Researcher: The target is an AdoMet activation domain-containing protein from Desulfonema: MEILKNIPIELTPREVMASLSQGKRDPSWMIEPAEKAVEMARDLWEPLIIYDWLRVDGVDGENVNVASDNPGHSVSLHMGPHAGLTEKAEMALVSINSIGEKLDEKVRELNQSGETLLGYLLDSVGVMALSKVGDAASALAEKEAEERGWGVGARLSPGSLVGWPVEGQHQLCGLLPMEKAGLELNSGGIIIPFKSASGFIGMGPEYKSAKVGSVCKFCMHKETCWRRKKNHGEQ

The starting nanobody, numbered sequentially along its chain, is: QVQLQESGGGLVQAGGSLRLSCVASGRTIFFARMVWFRQAPGKERKFVAAITYGLIFYAESVKGRFTISRDNAKNTVHLQMNSLKPEDTAVYYCHSSVYFFMEIYWGKGTQVTVSS

Modeller: All structures and binding effects here are computed predictions that only experiments could confirm.

Researcher: The first design changes the nanobody's Arg33 to Gln in CDR1 and Thr52 to Arg in CDR2. Arg33 forms a salt bridge with target Asp123 and hydrogen bonds with Tyr120 and Ser124, while Thr52 grazes Asp123. What happens?

Modeller: Predicted binding is much weaker, and no reliable pose emerges. Losing the salt bridge or crowding it with a new arginine could be responsible. The starting sequence remains the parent.

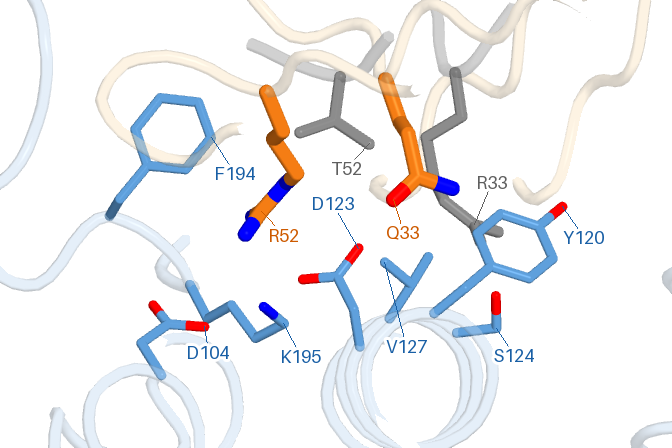
Arg33 to Gln and Thr52 to Arg near target Tyr120, Asp123 and Ser124, with old side chains gray, new ones orange and target residues blue. Throughout, dashed lines are the polar contacts of just the one model drawn; some don't hold up in repeat predictions, and the text doesn't count them.

Researcher: What about Arg33 to His with Phe30 to Leu? Phe30, also in CDR1, brushes target Ile190.

Modeller: By the model, this design is far less likely to bind. Leu30 has no stable contact, and His33 rests against target Tyr120 and Ser124 without arginine's polar bonds, which this parent may need.

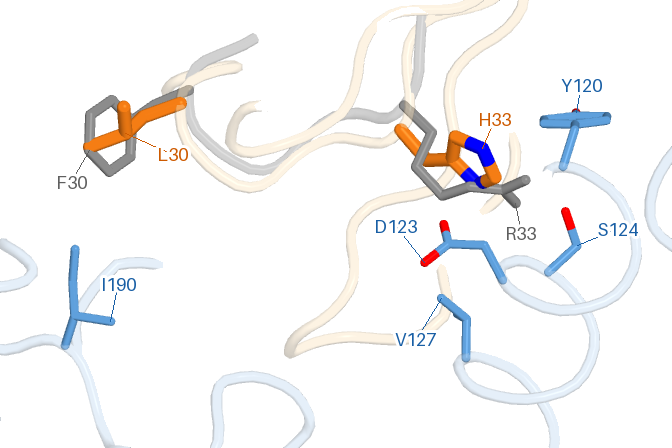
Arg33 to His and Phe30 to Leu, with target Tyr120, Asp123 and Ile190.

Researcher: Tyr53 in CDR2 lies against target Phe194. How does Tyr53 to Thr fare?

Modeller: Predicted binding is weaker. Threonine still reaches Phe194, but probably covers it less well than an aromatic ring does.

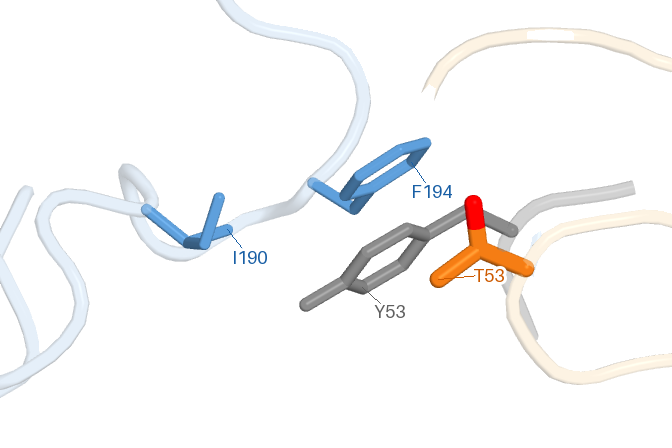
Tyr53 to Thr beside target Ile190 and Phe194.

Researcher: And Gly26 to Lys with Tyr99 to Pro? Gly26 in CDR1 skims target His221. Tyr99 in CDR3 hydrogen-bonds to target Asp123 and touches Val127 and Phe194.

Modeller: Modelled binding is much weaker. The nanobody shifts, Lys26 finds no steady partner, and Pro99 keeps only Val127. Proline removes the hydrogen bond and may distort the loop, though its effect isn't isolated.

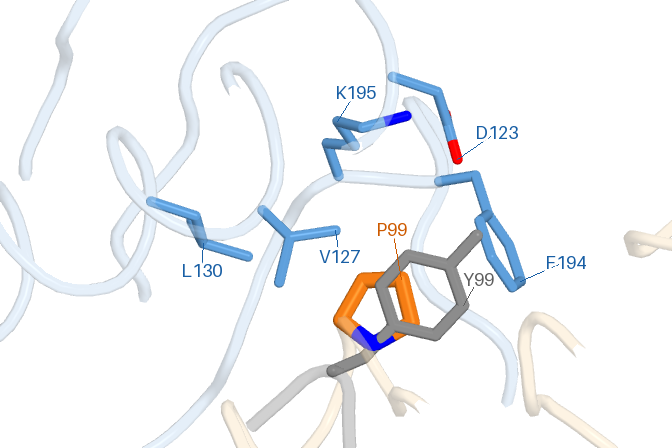
Tyr99 to Pro near target Asp123, Val127 and Phe194.

Researcher: Phe101 in CDR3 contacts target Cys216. What does Phe101 to Asn do?

Modeller: Predicted binding is essentially unchanged, so the parent stays. The pose moves and Asn101 only grazes target Ser131, suggesting the ring is dispensable.

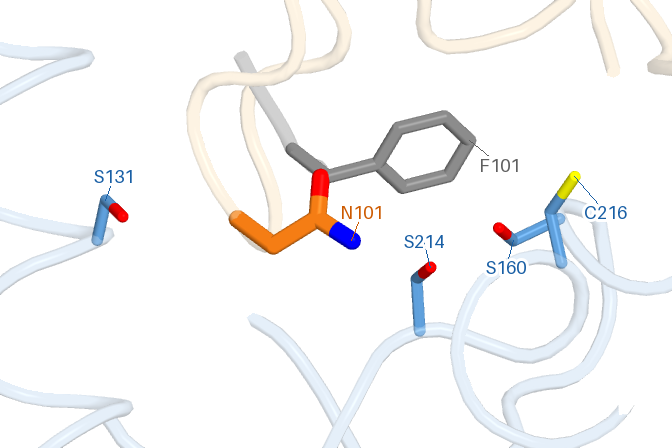
Phe101 to Asn, with target Ser131 and Cys216.

Researcher: Next is Tyr58 to Phe in CDR2 with Tyr105 to Ile in CDR3. Tyr58 brushes target Thr116, and Tyr105 leans on target Thr224.

Modeller: The model finds binding about as likely, and neither edit is kept. Both new residues touch those partners lightly, while the nanobody's Gln1 meets target Glu223. Neither tyrosine seems essential.

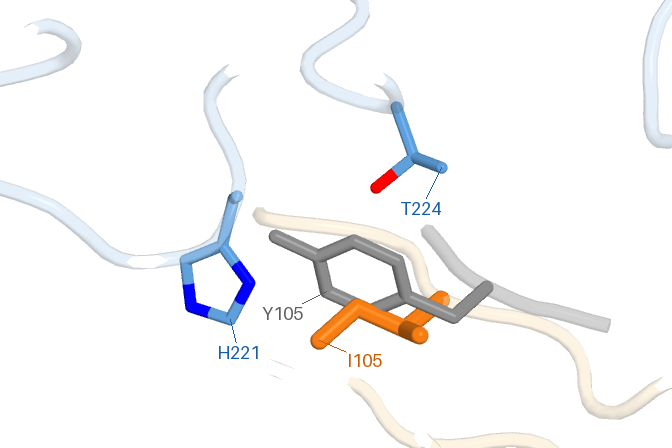
Tyr105 to Ile near target His221 and Thr224.

Researcher: What of Phe57 to Trp with Phe101 to Pro? Phe57 in CDR2 sits among target Val107, Asn111, Thr116, Gly119 and Tyr120, and Phe101 touches Cys216.

Modeller: Predicted binding is stronger, and this becomes the parent. Trp57 hydrogen-bonds to target Asn111 and reaches Asp123, while Pro101 meets target Ser214. The pose shifts, adding CDR1 contacts with target Gly159 and Val166 but shedding some elsewhere. Tryptophan's broad ring and NH donor plausibly suit this partly polar patch, although proline may contribute by shaping CDR3.

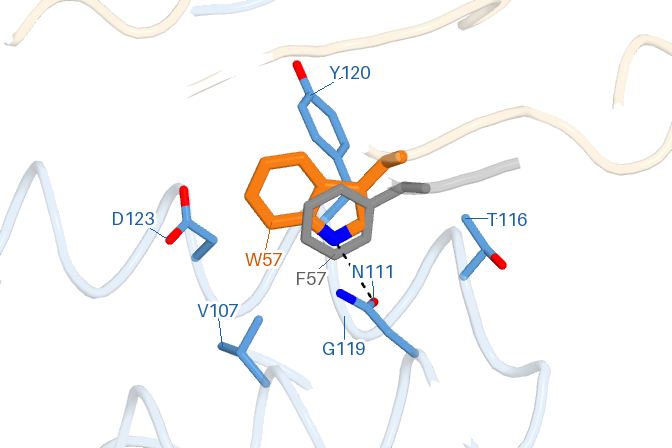
Phe57 to Trp among target Val107, Asn111 and Tyr120.

Researcher: Phe31 in CDR1 nestles against target Gly159, Val166 and Ile190. What follows from Phe31 to Tyr?

Modeller: Binding is predicted to be much weaker. Tyrosine keeps those neighbours, but the nanobody's Thr28 and Arg33 lose hydrogen bonds to target Gly159 and Tyr120, respectively. The added hydroxyl may fit poorly in this largely nonpolar site.

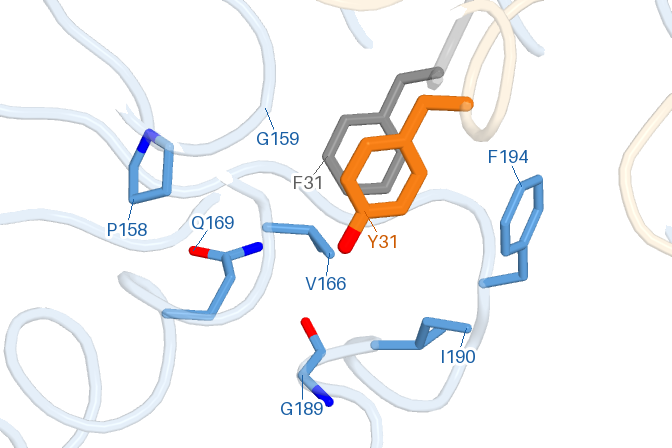
Phe31 to Tyr beside target Gly159, Val166 and Ile190.

Researcher: How about Gly54 to Asp with Tyr99 to Ile? Gly54 in CDR2 has no stable contact, and Tyr99 now rests on target Val127.

Modeller: This design is more likely to bind, by the model, and both edits carry forward. Ile99 lies against target Leu130 and Ser131, while Asp54 just reaches target Phe194. A branched hydrophobic residue may suit that helix face, but the credit can't be divided.

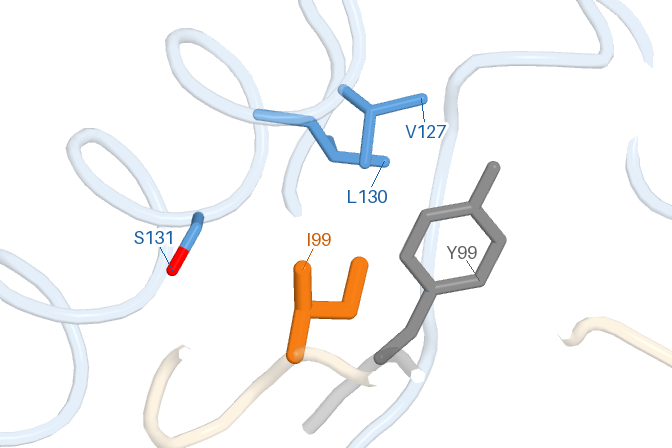
Tyr99 to Ile, with target Val127, Leu130 and Ser131.

Researcher: In CDR3, Met102 touches target Met128 and Ile104 touches target Ser19. What about Met102 to Ala with Ile104 to Asn?

Modeller: Computed binding is far weaker. Ala102 gains a backbone hydrogen bond to target Ser131 but loses Met128, and Asn104 stays on Ser19. Reduced hydrophobic contact across the pair is a likely cause.

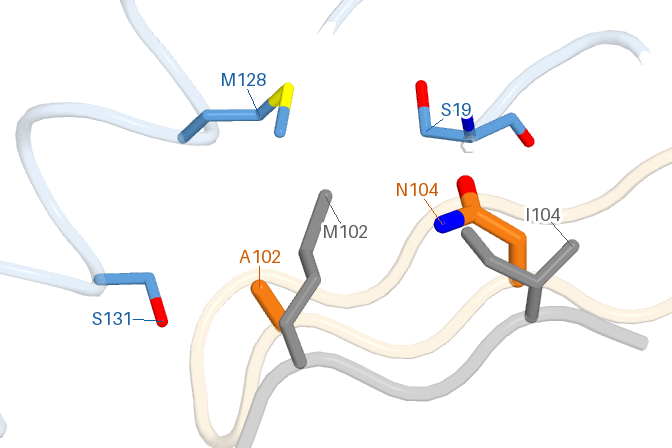
Met102 to Ala and Ile104 to Asn near target Ser19, Met128 and Ser131.

Researcher: And Phe31 to Arg with Met102 to Gln? Phe31 now touches target Phe194 as well as its earlier partners, and Met102 still meets Met128.

Modeller: The model makes binding much less likely. In a shifted pose, Arg31 only skims its site, and Gln102 contacts target Val127 instead of Met128. Both edits bring polar groups to greasy surfaces, which probably costs packing.

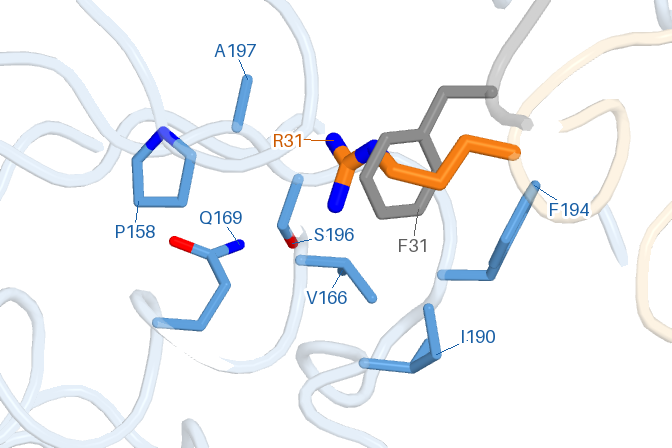
Phe31 to Arg among target Val166, Ile190 and Phe194.

Researcher: Next comes Arg27 to Trp with Arg33 to His. Arg27 in CDR1 brushes target Ser160 and Val162. Arg33 bonds to target Asp123 and Ser124 and touches Tyr120 and Val127.

Modeller: Predicted binding is weaker. Trp27 grazes Val162, while His33 loses Tyr120 and trades the Asp123 salt bridge for a hydrogen bond. That trade may matter, though either edit could be responsible.

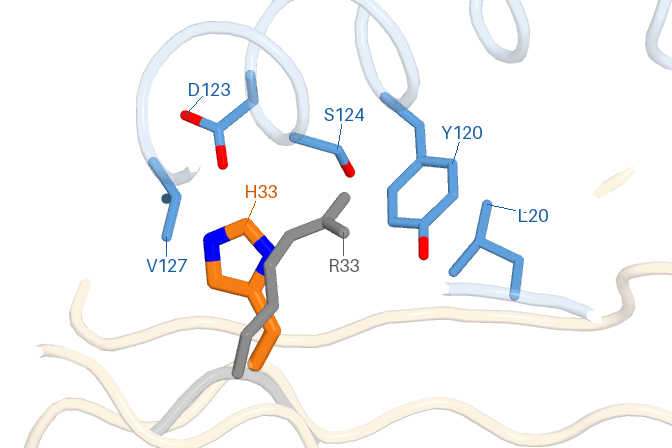
Arg33 to His beside target Tyr120, Asp123 and Ser124.

Researcher: The parent's Asp54 makes only glancing contact with target Phe194. What does Asp54 to Tyr give?

Modeller: It gives stronger predicted binding and a new parent. Tyr54 lies against Phe194 and hydrogen-bonds to target Asp123 and Lys195, and neighbouring Tyr53 bonds to Phe194's backbone. The ring and hydroxyl seem to suit this mixed aromatic and charged patch. Removing a negative charge near Asp123 may also help.

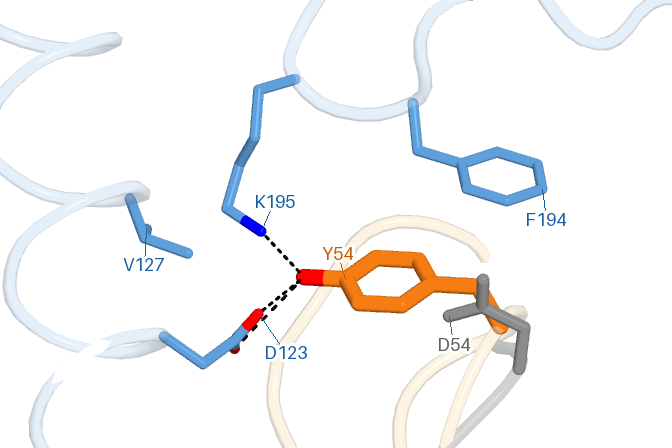
Asp54 to Tyr, with target Asp123, Phe194 and Lys195.

Researcher: What about Arg33 to Ser alone? Arg33 still has its salt bridge to target Asp123, bonds to Tyr120 and Ser124, and touches Val127.

Modeller: Predicted binding holds about level, and the parent stays. Ser33 retains only a light touch on Val127, so its contacts don't explain this. Perhaps the nanobody's Tyr54, now engaging Asp123, makes arginine less necessary.

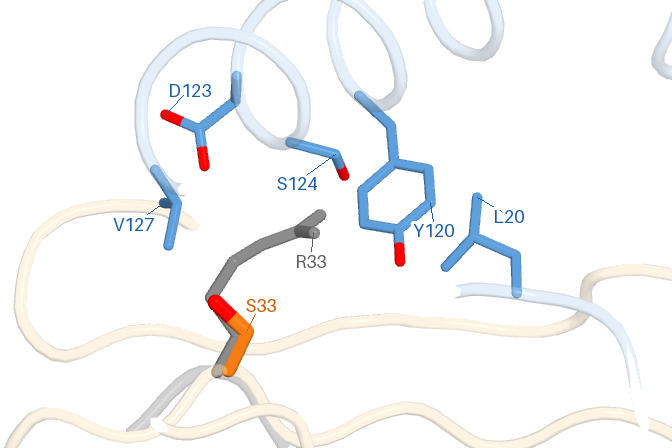
Arg33 to Ser near target Asp123, Ser124 and Val127.

Researcher: Phe100 in CDR3 contacts target Leu130, Ser131, Gly134, Arg155 and Ala197. How does Phe100 to Leu compare?

Modeller: Modelled binding is similar, and the edit isn't kept. Leucine holds Arg155 and Ala197, and new hydrogen bonds elsewhere, to target Ser131, Ser160 and Ser214, may offset the lost packing.

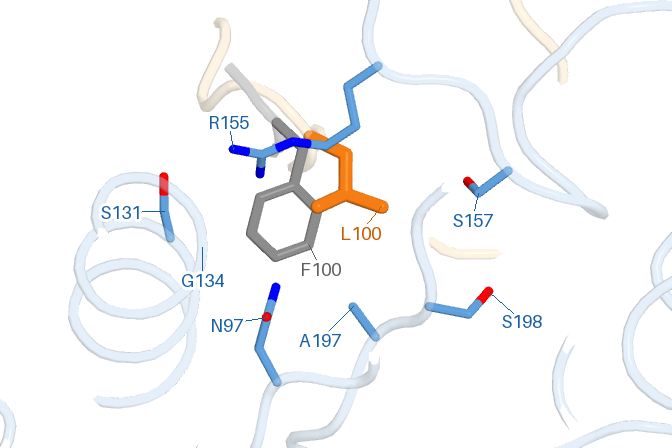
Phe100 to Leu beside target Ser131, Arg155 and Ala197.

Researcher: And Arg33 to Gln with Trp57 to Phe? Arg33 has the same network around target Asp123. Trp57 bonds to target Asn111 and touches Val107, Thr116, Tyr120 and Asp123.

Modeller: By the model, it is about as likely to bind as the parent, which stays. Gln33 hydrogen-bonds to Asp123 and Ser124, and Phe57 fills much the same site without the Asn111 bond. Neither arginine nor tryptophan appears indispensable in this background.

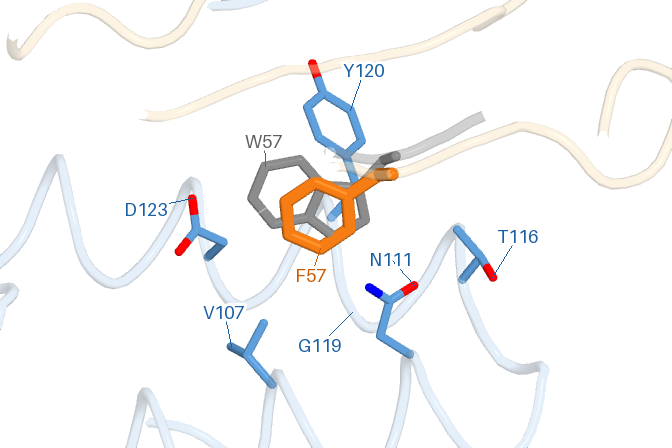
Trp57 to Phe among target Val107, Asn111 and Tyr120.

Researcher: What about Tyr58 to Lys with Phe100 to Val? Tyr58 skims target Thr116, and Phe100 occupies the site between target Leu130 and Ala197.

Modeller: Predicted binding hardly changes, and neither edit is kept. Lys58 remains peripheral, while Val100 touches target Leu130, Gly134 and Arg155. A smaller hydrophobic residue apparently suffices there.

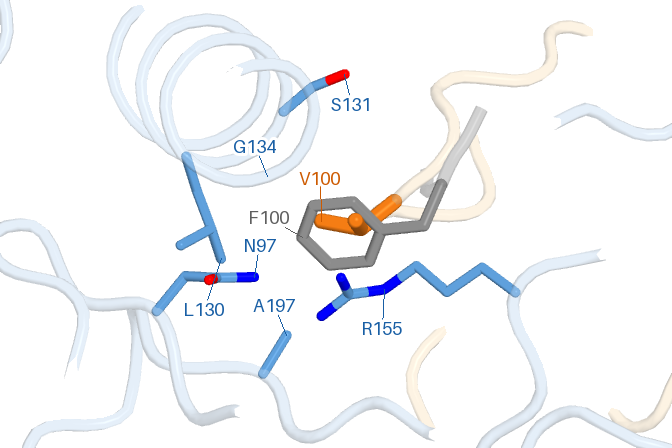
Phe100 to Val near target Leu130, Gly134 and Arg155.

Researcher: Which design is best overall?

Modeller: It carries Gly54 to Tyr, Phe57 to Trp, Tyr99 to Ile and Phe101 to Pro, and its predicted binding is much stronger than the starting nanobody's, with a confidently modelled interface. Its sequence is: QVQLQESGGGLVQAGGSLRLSCVASGRTIFFARMVWFRQAPGKERKFVAAITYYLIWYAESVKGRFTISRDNAKNTVHLQMNSLKPEDTAVYYCHSSVIFPMEIYWGKGTQVTVSS

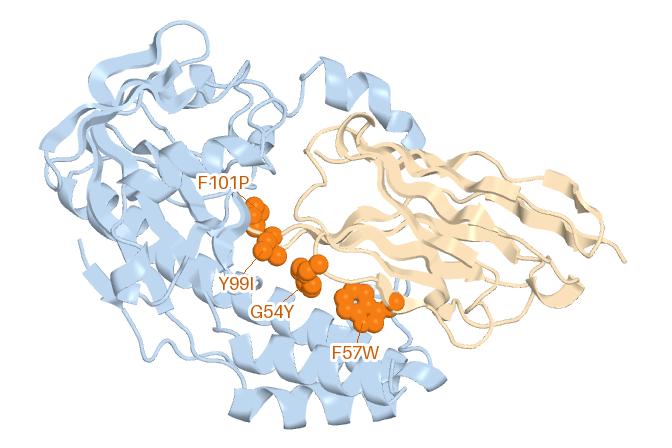
The whole final complex, with the target pale blue, the nanobody pale orange and side chains that differ from the start as orange spheres.

Researcher: What does this target want from a binder?

Modeller: The predictions favor aromatic residues in CDR2: Tyr53 against target Phe194, Tyr54 linking that ring with target Asp123 and Lys195, and Trp or Phe at 57 beside target Tyr120. Tyr54 is the only gain traced to a single edit. They also favor Phe31 against target Gly159 and Val166, and hydrophobic CDR3 residues at 99, 100 and 102 along the target helix from Val127 to Gly134, with some freedom of size at 100. Framework residues contact target Gln22 and Trp29, but their importance is untested.

Nanobody positions 58, 101 and 105 look tolerant. Position 33 accepts Ser or Gln in the best design, although every earlier paired edit replacing its arginine weakens predicted binding. The predictions argue against a hydroxyl or positive charge at 31 and threonine at 53. Less certainly, because the edits come in pairs, they disfavor proline at 99 and small or polar replacements at 102 and 104.